# Mutations in an antibody Fv against a Streptomyces ester cyclase

Target, an ester cyclase from Streptomyces: MTAESDKALVRRFFEEVWNRNDLEAAREIVHEDYESPEGQTFAGLPGLDILAADLKLYESLYRDLKFTIDRMFVEDHAVWTVWQATGESKIHTFIDRQGEIRPQELSAQGASLTGVRDGKVASHRLLWPRSHP

Starting Fv, with VH and VL each numbered sequentially: VH: QVQLVQSGAEVKKPGASVKVSCKAFGYNFTDYVIHWVRQAPGQGLEWVGWIIPYLGLTKYAQKFQGRVTMTRDTSISTAYMELSRLRSDDTAVYYCARRELLNGFDEPDVWGQGTMVTVSS VL: DIQMTQSPSSVSASVGDRVTIACRASQDIHRFLNWYQQRPGKAPQLLIYAANSLESGVPSRFSGSGSGTDFTLTINSLQPEDFATYYCQQSLSSRMTFGGGTKLEIK

Predicted complex (target, then binder):
């Protein structure tokens, strides 16, 4: 697999799986042994179930979560991606100028480390900015 | 002031259960994952598991699977770890530690003071 | 699980010395490596995250280096308060694993 094919694969992962929740695309491009930091690796769960649990976690935290890729770097089948994320918080609110309770907007730059194995996405970690110095 | 305050020391017999509490102060409890880490006397640190308090979602180290249950009560900003079928080699200080839920560097930054659990016959 | 190996397990040193502690991961963990200090009878305290970033309030005599599988904690000009046990911990996986610890003792 070339660096360009690794980048193309990871771009599909963000745009089709994370942004559009396209589970048919996930079946095509995600490795059976997919793992993540928060994912469940016990009891021999299929990698797609781990990915689905990760997507569900983020869905429970944000509405309309969307990643826009800024830059990608590849070294040895490890793909570093710099992105912007937008959406609405489901758990944090503010009071607007009219005195109404509104969801807090998500607007953040972050990075990801995505591992590619056998031409498929085998691991993924989202690196969010720290909330405090 | 941000802090985690744990319940007091426990003395248990083999076969019993223990439940340790970890109360959070000075921050939004649901923004952080709570890890549980233990340290046997004179030994290193051993991860037990974590809980995401907002969802109640847990993950346990394989050696504790089936014996540990982690829960929380978000209304009082408190996490709990219950370890059952205690053995003498479960004697340790049990720490809770927080890390940001959406911090990709996964560094626990605030630790509780620890709870000594002694299992003796 | 990702295994973390620390060396040495203990070191004796004097105030003012420079000490280096090594940590090796069983697989590539990039820069997802934390260092903790634990004083006797106290909880661990975060010193360094992301391999080389100092936590707020940590003195500049502490530094971290490395990436991939090999990492180093360096303490320049030891102070009396630095005699403690030091742990590395990988943060690539949320299934935390720790090195066995390095006890730094006063000579």
């Amino acid at each position: 697999m070339t660096a360009e094919s690794d980048k193309a694969l990871v771009r599909r992962f963000f745009e089709e799986v994370w942004n559009r929740n396209d589970l048919e695309a996930a079946r095509e491009i995600v490795h059976e042994d997919y793992e993540s930091p928060e994912g469940q690796t016990f009891a021999g769960l299929p990698g797609l179930d781990i990915l689905a649990a990760d997507l569900k976690l983020y869905e429970s935290l944000y509405r309309d979560l969307k990643f826009t890729i800024d830059r990608m770097f590849v070294e040895d089948h490890a793909v570093w991606t710099v992105w912007q994320a937008t959406g609405e918080s489901k758990i944090h609110t503010f009071i607007d100028r009219q005195g109404e309770i509104r969801p807090q907007e998500l607007s953040a730059q972050g990075a990801s480390l995505t591992g590619v194995r056998d031409g498929k996405v085998a691991s993924h970690r989202l690196l969010w900015p720290r909330s405090h110095p | 002031q941000v802090q985690l305050v744990q319940s007091g020391a426990e003395v248990k017999k083999p076969g019993a259960s223990v439940k340790v509490s970890c109360k959070a102060f000075g921050y939004n409890f649901t923004d952080y994952v709570i890890h549980w880490v233990r340290q046997a006397p004179g030994q290193g640190l051993e991860w037990v598991g974590w809980i995401i308090p907002y969802l109640g979602l847990t993950k346990y180290a394989q050696k504790f699977q089936g014996r540990v249950t982690m829960t929380r009560d978000t209304s009082i900003s408190t996490a709990y770890m219950e370890l059952s079928r205690l053995r003498s080699d479960d004697t340790a200080v049990y720490y809770c530690a927080r890390r940001e839920l959406l911090n990709g560097f996964d560094e626990p930054d605030v630790w509780g003071q620890g709870t000594m659990v002694t299992v003796s016959s | 699980d990702i295994q973390m190996t620390q060396s040495p397990s203990s070191v004796s040193a004097s105030v003012g010395d420079r000490v280096t502690i090594a940590c090796r991961a069983s697989q590539d963990i990039h820069r997802f490596l934390n260092w903790y200090q634990q004083r006797p009878g106290k909880a661990p305290q975060l010193l360094i995250y992301a391999a080389n970033s100092l936590e707020s309030g940590v003195p500049s005599r502490f530094s971290g280096s490395g990436s991939g599988t090999d990492f180093t904690l360096t303490i320049n000009s030891l102070q009396p308060e630095d005699f403690a046990t030091y742990y590395c911990q990988q943060s690539l996986s949320s299934r935390m694993t720790f090195g066995g610890g390095t006890k730094l003792e006063i000579k």

All structures were modelled, and every effect on binding was predicted rather than measured.

## VH Arg99 to Tyr

Mutating VH Arg99 to Tyr in CDR-H3 was predicted to diminish binding relative to the starting Fv, the initial template. An aromatic ring replaced a positive charge, but neither Fv docked reliably, so contacts offered no explanation.

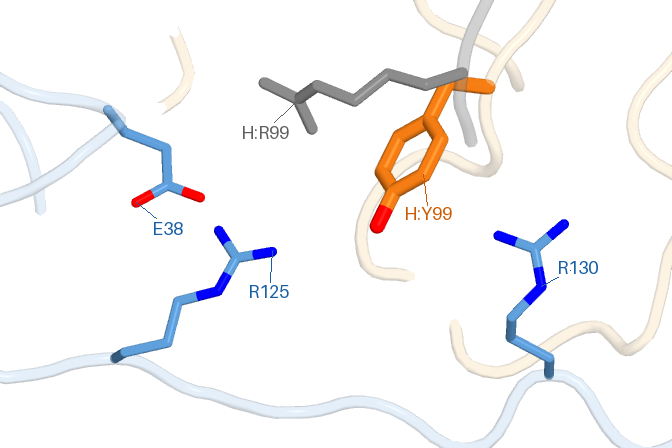
VH Arg99 (gray) to Tyr (orange), with target Glu38, Arg125 and Arg130 (blue). Here and below, any dashes link polar atoms that lie close in one sampled model; the text goes by what most predictions agree on, which may be fewer bonds.

## VH Asp31 to Ser

VH Asp31 to Ser left predicted affinity about the same, and the template was kept. The binding mode remained uncertain without this CDR-H1 carboxylate.

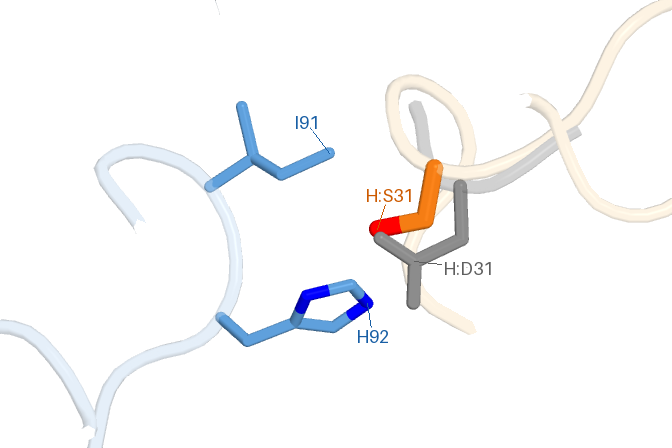
VH Asp31 to Ser, with target Ile91 and His92.

## VL Ser91 to Ala and Leu92 to Asp

Together, VL Ser91 to Ala and Leu92 to Asp were expected to reduce affinity. CDR-L3 lost a hydroxyl and exchanged a hydrophobic residue for an acid, with no dependable structure to show which mattered.

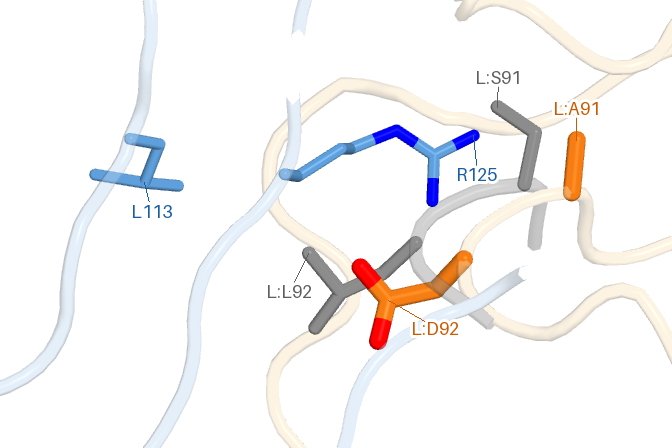
VL Ser91 to Ala and Leu92 to Asp, with target Leu113 and Arg125.

## VH Tyr32 to Phe, Leu102 to Ile and Asp109 to Ser

Predicted affinity was lower with VH Tyr32 to Phe in CDR-H1 plus Leu102 to Ile and Asp109 to Ser in CDR-H3. Docking stayed ambiguous, leaving the cause unresolved.

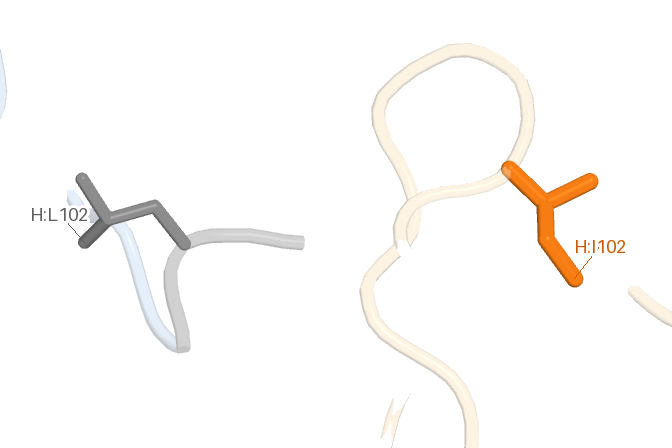
VH Leu102 to Ile, with the template superposed on the variant's pose and no target residue near enough to draw.

## VL Phe32 to Tyr and Glu55 to Leu

The variant carrying VL Phe32 to Tyr and Glu55 to Leu was expected to be a weaker binder. It added a hydroxyl to CDR-L1 and removed a charge from CDR-L2, but no contacts could be trusted.

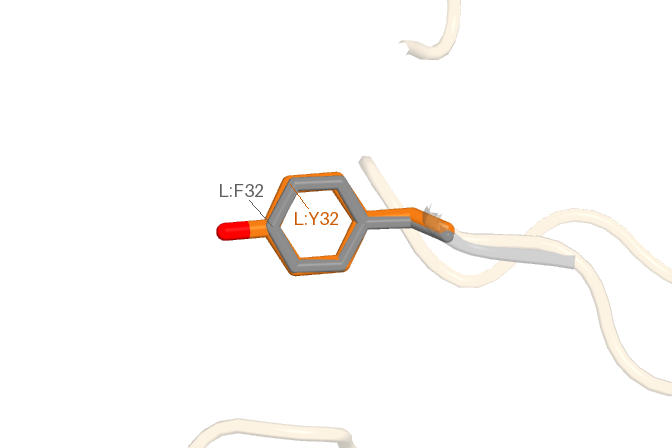
VL Phe32 to Tyr, with the template superposed on the variant's pose and no target residue within drawing range.

## VH Arg99 to Glu and Gly104 to Tyr

VH Arg99 to Glu with Gly104 to Tyr scored below the template in predicted binding. The pair reversed a charge and added bulk in CDR-H3 without settling the Fv's placement. Both variants lacking VH Arg99 had fared worse, suggesting that the arginine was useful.

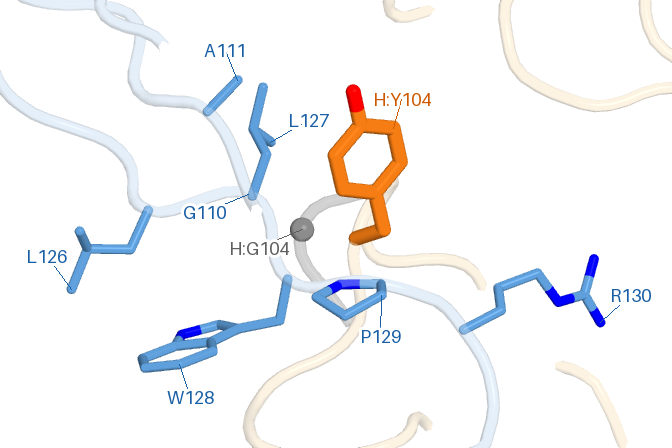
VH Gly104 to Tyr, with target residues including Leu127, Trp128 and Arg130.

## VL Arg31 to Ile

VL Arg31 to Ile in CDR-L1 was predicted to boost binding and entered the template. The Fv now adopted a well-defined pose, with VL Ile31 grazing Trp80 on a target strand. So light a contact suggested that removing the long, charged arginine mattered more than new packing.

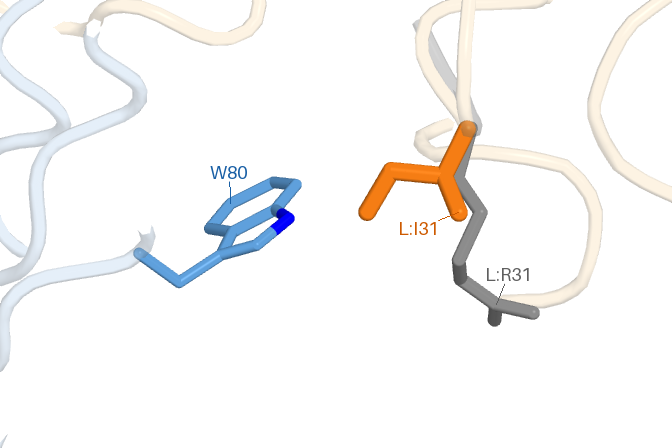
VL Arg31 to Ile, with target Trp80.

## VH Asp31 to Asn, VL Ser91 to Asp and VL Ser93 to Pro

Combining VH Asp31 to Asn with VL Ser91 to Asp and Ser93 to Pro was expected to reduce affinity sharply. In the template, VH Asp31 hydrogen-bonded to target His92, the VL Ser91 backbone bonded to target Arg125, and VL Ser93 brushed target Pro37 and Arg125. The variant lost its defined pose, possibly because proline or the added charge disturbed CDR-L3.

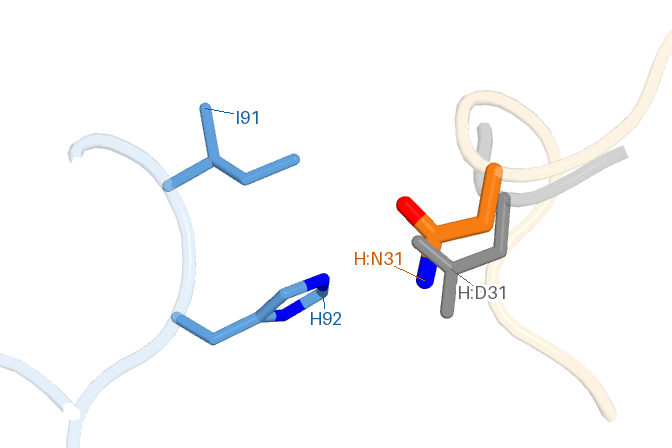
VH Asp31 to Asn, superposed on the template's pose, with target Ile91 and His92.

## VH Tyr54 to Arg

Predicted affinity was essentially unchanged by VH Tyr54 to Arg, and tyrosine was retained. Both CDR-H2 side chains rested against target Leu61 and Ile91, so arginine's aliphatic stem apparently substituted for the ring.

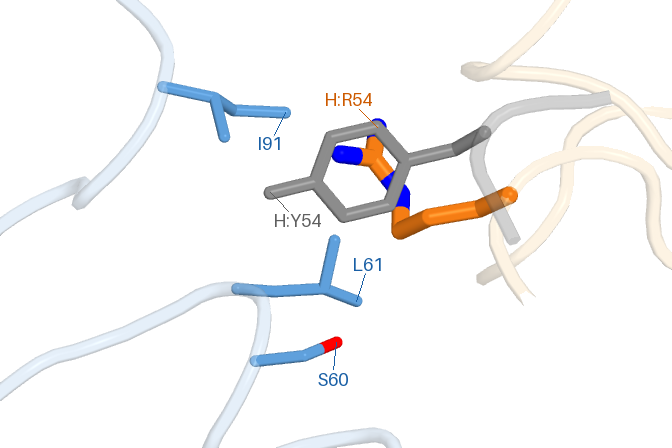
VH Tyr54 to Arg, with target Ser60, Leu61 and Ile91.

## VH Tyr54 to Phe and Leu102 to Gly

VH Tyr54 to Phe with Leu102 to Gly was predicted to diminish binding greatly. VH Tyr54 had lain against target Leu61 and Ile91, and VH Leu102 against target Tyr58, Leu61, Tyr62 and Trp128. The variant could not be placed reliably. Glycine would leave that hydrophobic cluster unfilled, a plausible cause, although neither mutation was tested alone.

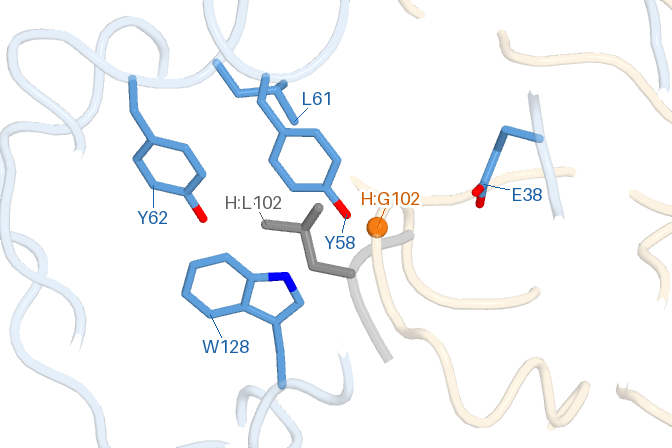
VH Leu102 to Gly, with target Glu38, Tyr58, Leu61, Tyr62 and Trp128.

## VH Lys59 to Gln and Leu102 to Val

With VH Lys59 to Gln and Leu102 to Val, predicted affinity was higher, and both were carried forward. In CDR-H2, glutamine kept lysine's contact with target Thr41, while also packing against target Gln40 and hydrogen-bonding to its backbone. VH Leu57 gained contact with target Phe42. The smaller VH Val102 reached only Tyr58 of the target cluster, so the benefit may have arisen in CDR-H2.

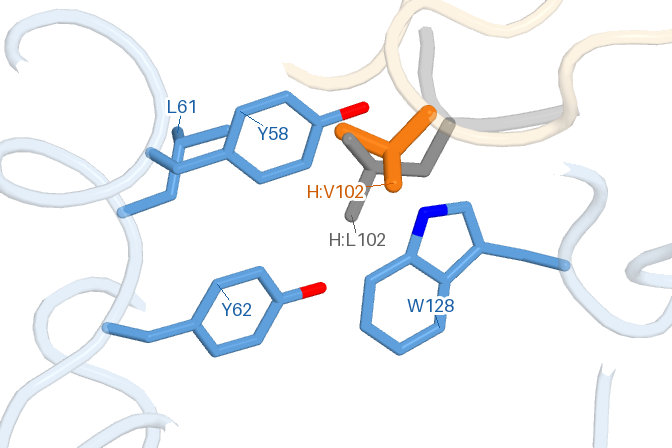
VH Leu102 to Val, with target Tyr58, Leu61, Tyr62 and Trp128.

## VH Glu100 to Ser, VH Asp106 to Ser and VL Ser93 to Pro

VH Glu100 to Ser, VH Asp106 to Ser and VL Ser93 to Pro were expected to make a much weaker binder. In CDR-H3, VH Glu100 had hydrogen-bonded to the side chain and backbone of target Ser131, and VH Asp106 had formed a salt bridge with target Arg125. VL Ser93 had hydrogen-bonded to target Gln40. Docking became uncertain, perhaps because several polar anchors were removed at once.

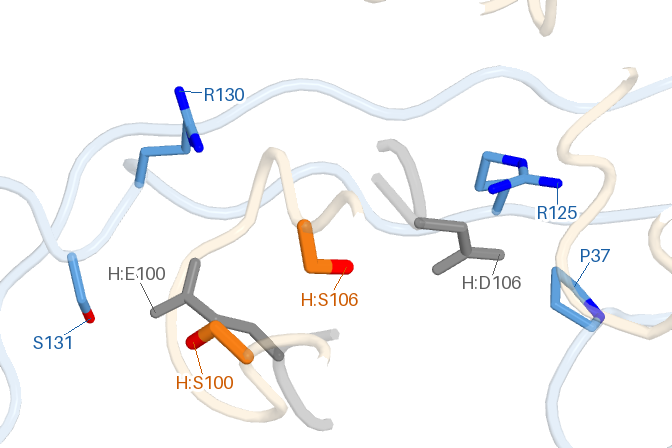
VH Glu100 to Ser and Asp106 to Ser, superposed on the template's pose, with target Pro37, Arg125, Arg130 and Ser131.

## VL Met96 to Arg

Predicted affinity was far lower after VL Met96 to Arg in CDR-L3. Methionine had made no persistent target contact. Arginine hydrogen-bonded to the target Pro37 backbone but brought positive charge close to target Arg125. The pose shifted, plausibly through repulsion, breaking the contacts of VH Trp50, Tyr54 and Gln59 with target Thr41, the Ser60 backbone and the Gln40 backbone, respectively.

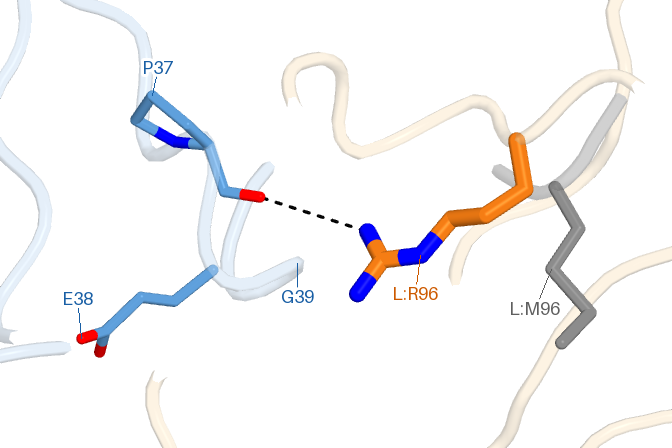
VL Met96 to Arg, with target Pro37, Glu38 and Gly39.

## VH Phe105 to Ile

VH Phe105 to Ile in CDR-H3 was expected to reduce affinity substantially. Phenylalanine had packed against Leu127 on a target strand, whereas isoleucine only skimmed target Leu127 and Arg125. The shorter, branched side chain probably lacked the ring's reach and flat surface.

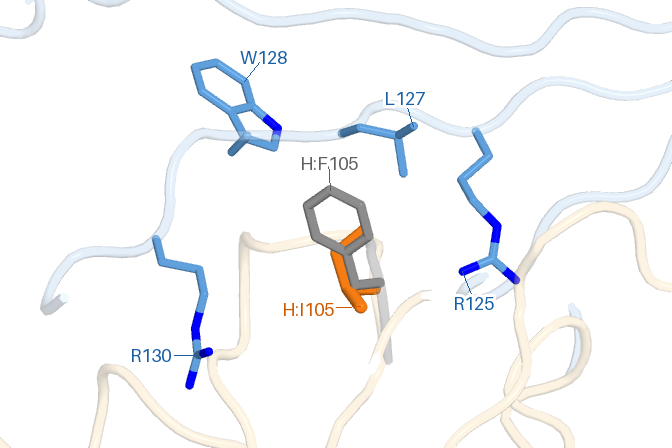
VH Phe105 to Ile, with target Arg125, Leu127, Trp128 and Arg130.

## VH Ile52 to Arg, VH Val102 to Leu and VL Ser91 to Ala

VH Ile52 to Arg, VH Val102 to Leu and VL Ser91 to Ala were jointly expected to enhance affinity, and all entered the template. In CDR-H2, VH Arg52 formed a salt bridge with target Glu38, where isoleucine had lacked a stable partner. VH Leu102 extended beyond target Tyr58 to regain Leu61, Tyr62 and Trp128. VL Ala91 preserved the backbone hydrogen bond to target Arg125.

Elsewhere, VL Ser94 gained a backbone hydrogen bond with target Pro37, while VH Trp50, Leu55 and Leu57 lost packing contacts. Charge pairing and fuller hydrophobic packing may have outweighed those losses, but no contribution was isolated.

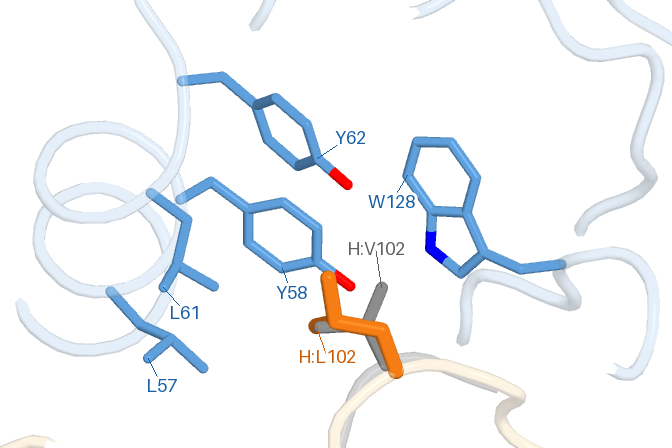
VH Val102 to Leu, with target Leu57, Tyr58, Leu61, Tyr62 and Trp128.

## VH Thr30 to Ile

VH Thr30 to Ile in CDR-H1 scored above the template in predicted binding and was adopted. Threonine had no lasting contact, whereas isoleucine lightly touched target Ile91. VH Asp109 meanwhile lost a hydrogen bond to target His132. Added hydrophobic surface may have helped, though the contacts did not clearly explain the gain.

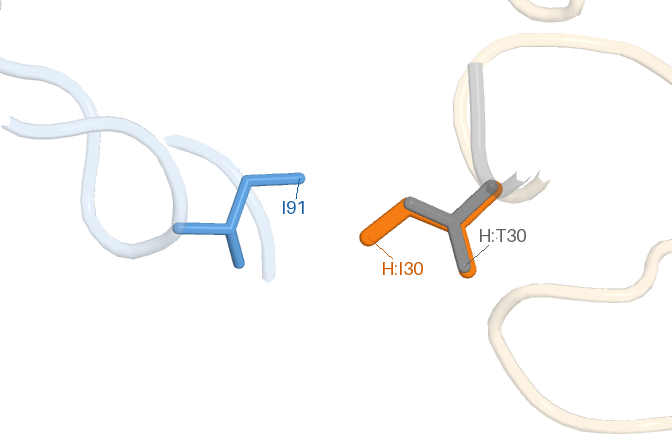
VH Thr30 to Ile, with target Ile91.

## VH Arg52 to Thr, VH Gln59 to Lys and VL Ile31 to Arg

VH Arg52 to Thr, VH Gln59 to Lys and VL Ile31 to Arg were predicted to diminish binding severely. They replaced the residues that had paired with target Glu38, hydrogen-bonded to the target Gln40 backbone and grazed target Trp80. No reliable pose remained, consistent with these positions mattering collectively.

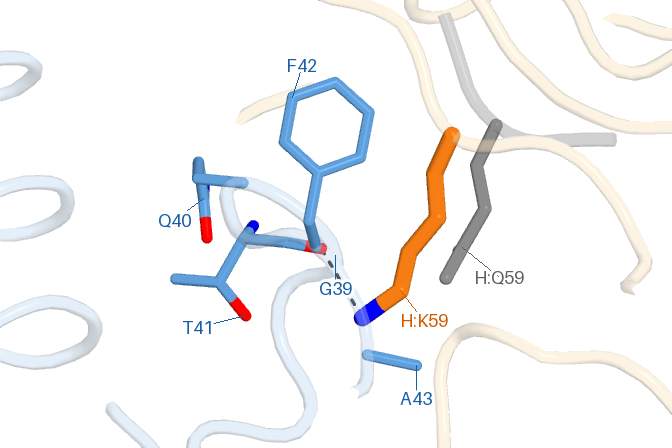
VH Gln59 to Lys, with target residues including Gln40, Thr41 and Phe42.

## The final Fv and what the predictions favored

The best design carried VH Ile30, Arg52 and Gln59 with VL Ile31 and Ala91, and was expected to be a far stronger binder than the starting Fv.

Final sequence: VH: QVQLVQSGAEVKKPGASVKVSCKAFGYNFIDYVIHWVRQAPGQGLEWVGWIRPYLGLTQYAQKFQGRVTMTRDTSISTAYMELSRLRSDDTAVYYCARRELLNGFDEPDVWGQGTMVTVSS VL: DIQMTQSPSSVSASVGDRVTIACRASQDIHIFLNWYQQRPGKAPQLLIYAANSLESGVPSRFSGSGSGTDFTLTINSLQPEDFATYYCQQALSSRMTFGGGTKLEIK

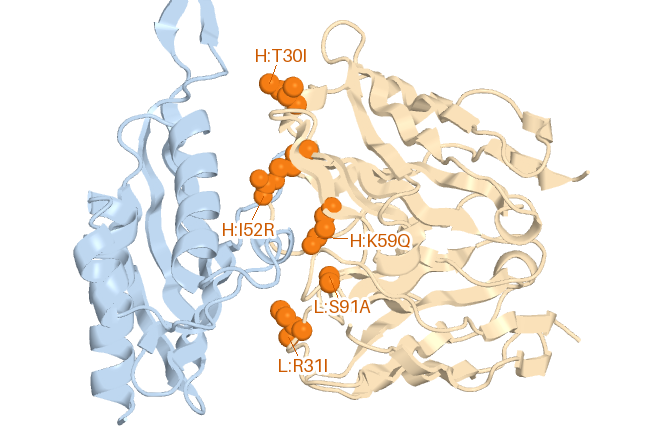
The final complex, with the target pale blue, the Fv pale orange and side chains differing from the start as orange spheres.

The predictions favored a hydrophobic center: leucine at VH 102 against target Tyr58, Leu61, Tyr62 and Trp128, and phenylalanines at VH 105 and VL 32 against target Leu127. VH 54 accepted either tyrosine or arginine, and isoleucine suited the light contacts at VH 30 and VL 31.

Complementary charges surrounded this center. VH Arg52 and Arg99 paired with target Glu38, while VH Glu107, VH Asp109 and VL Glu55 paired with target Arg130. Hydrogen bonds linked VH Asp31, Gln59 and Glu100 to target His92, Gln40 and Ser131, respectively, and the CDR-L3 backbone to target Pro37 and Arg125.

The predictions disfavored arginine at VL 31, arginine at VL 96 beside target Arg125, and isoleucine in place of the VH 105 ring. Glycine at VH 102, proline at VL 93 and loss of CDR-H3 acids also appeared worth avoiding, although each was tested only alongside other mutations.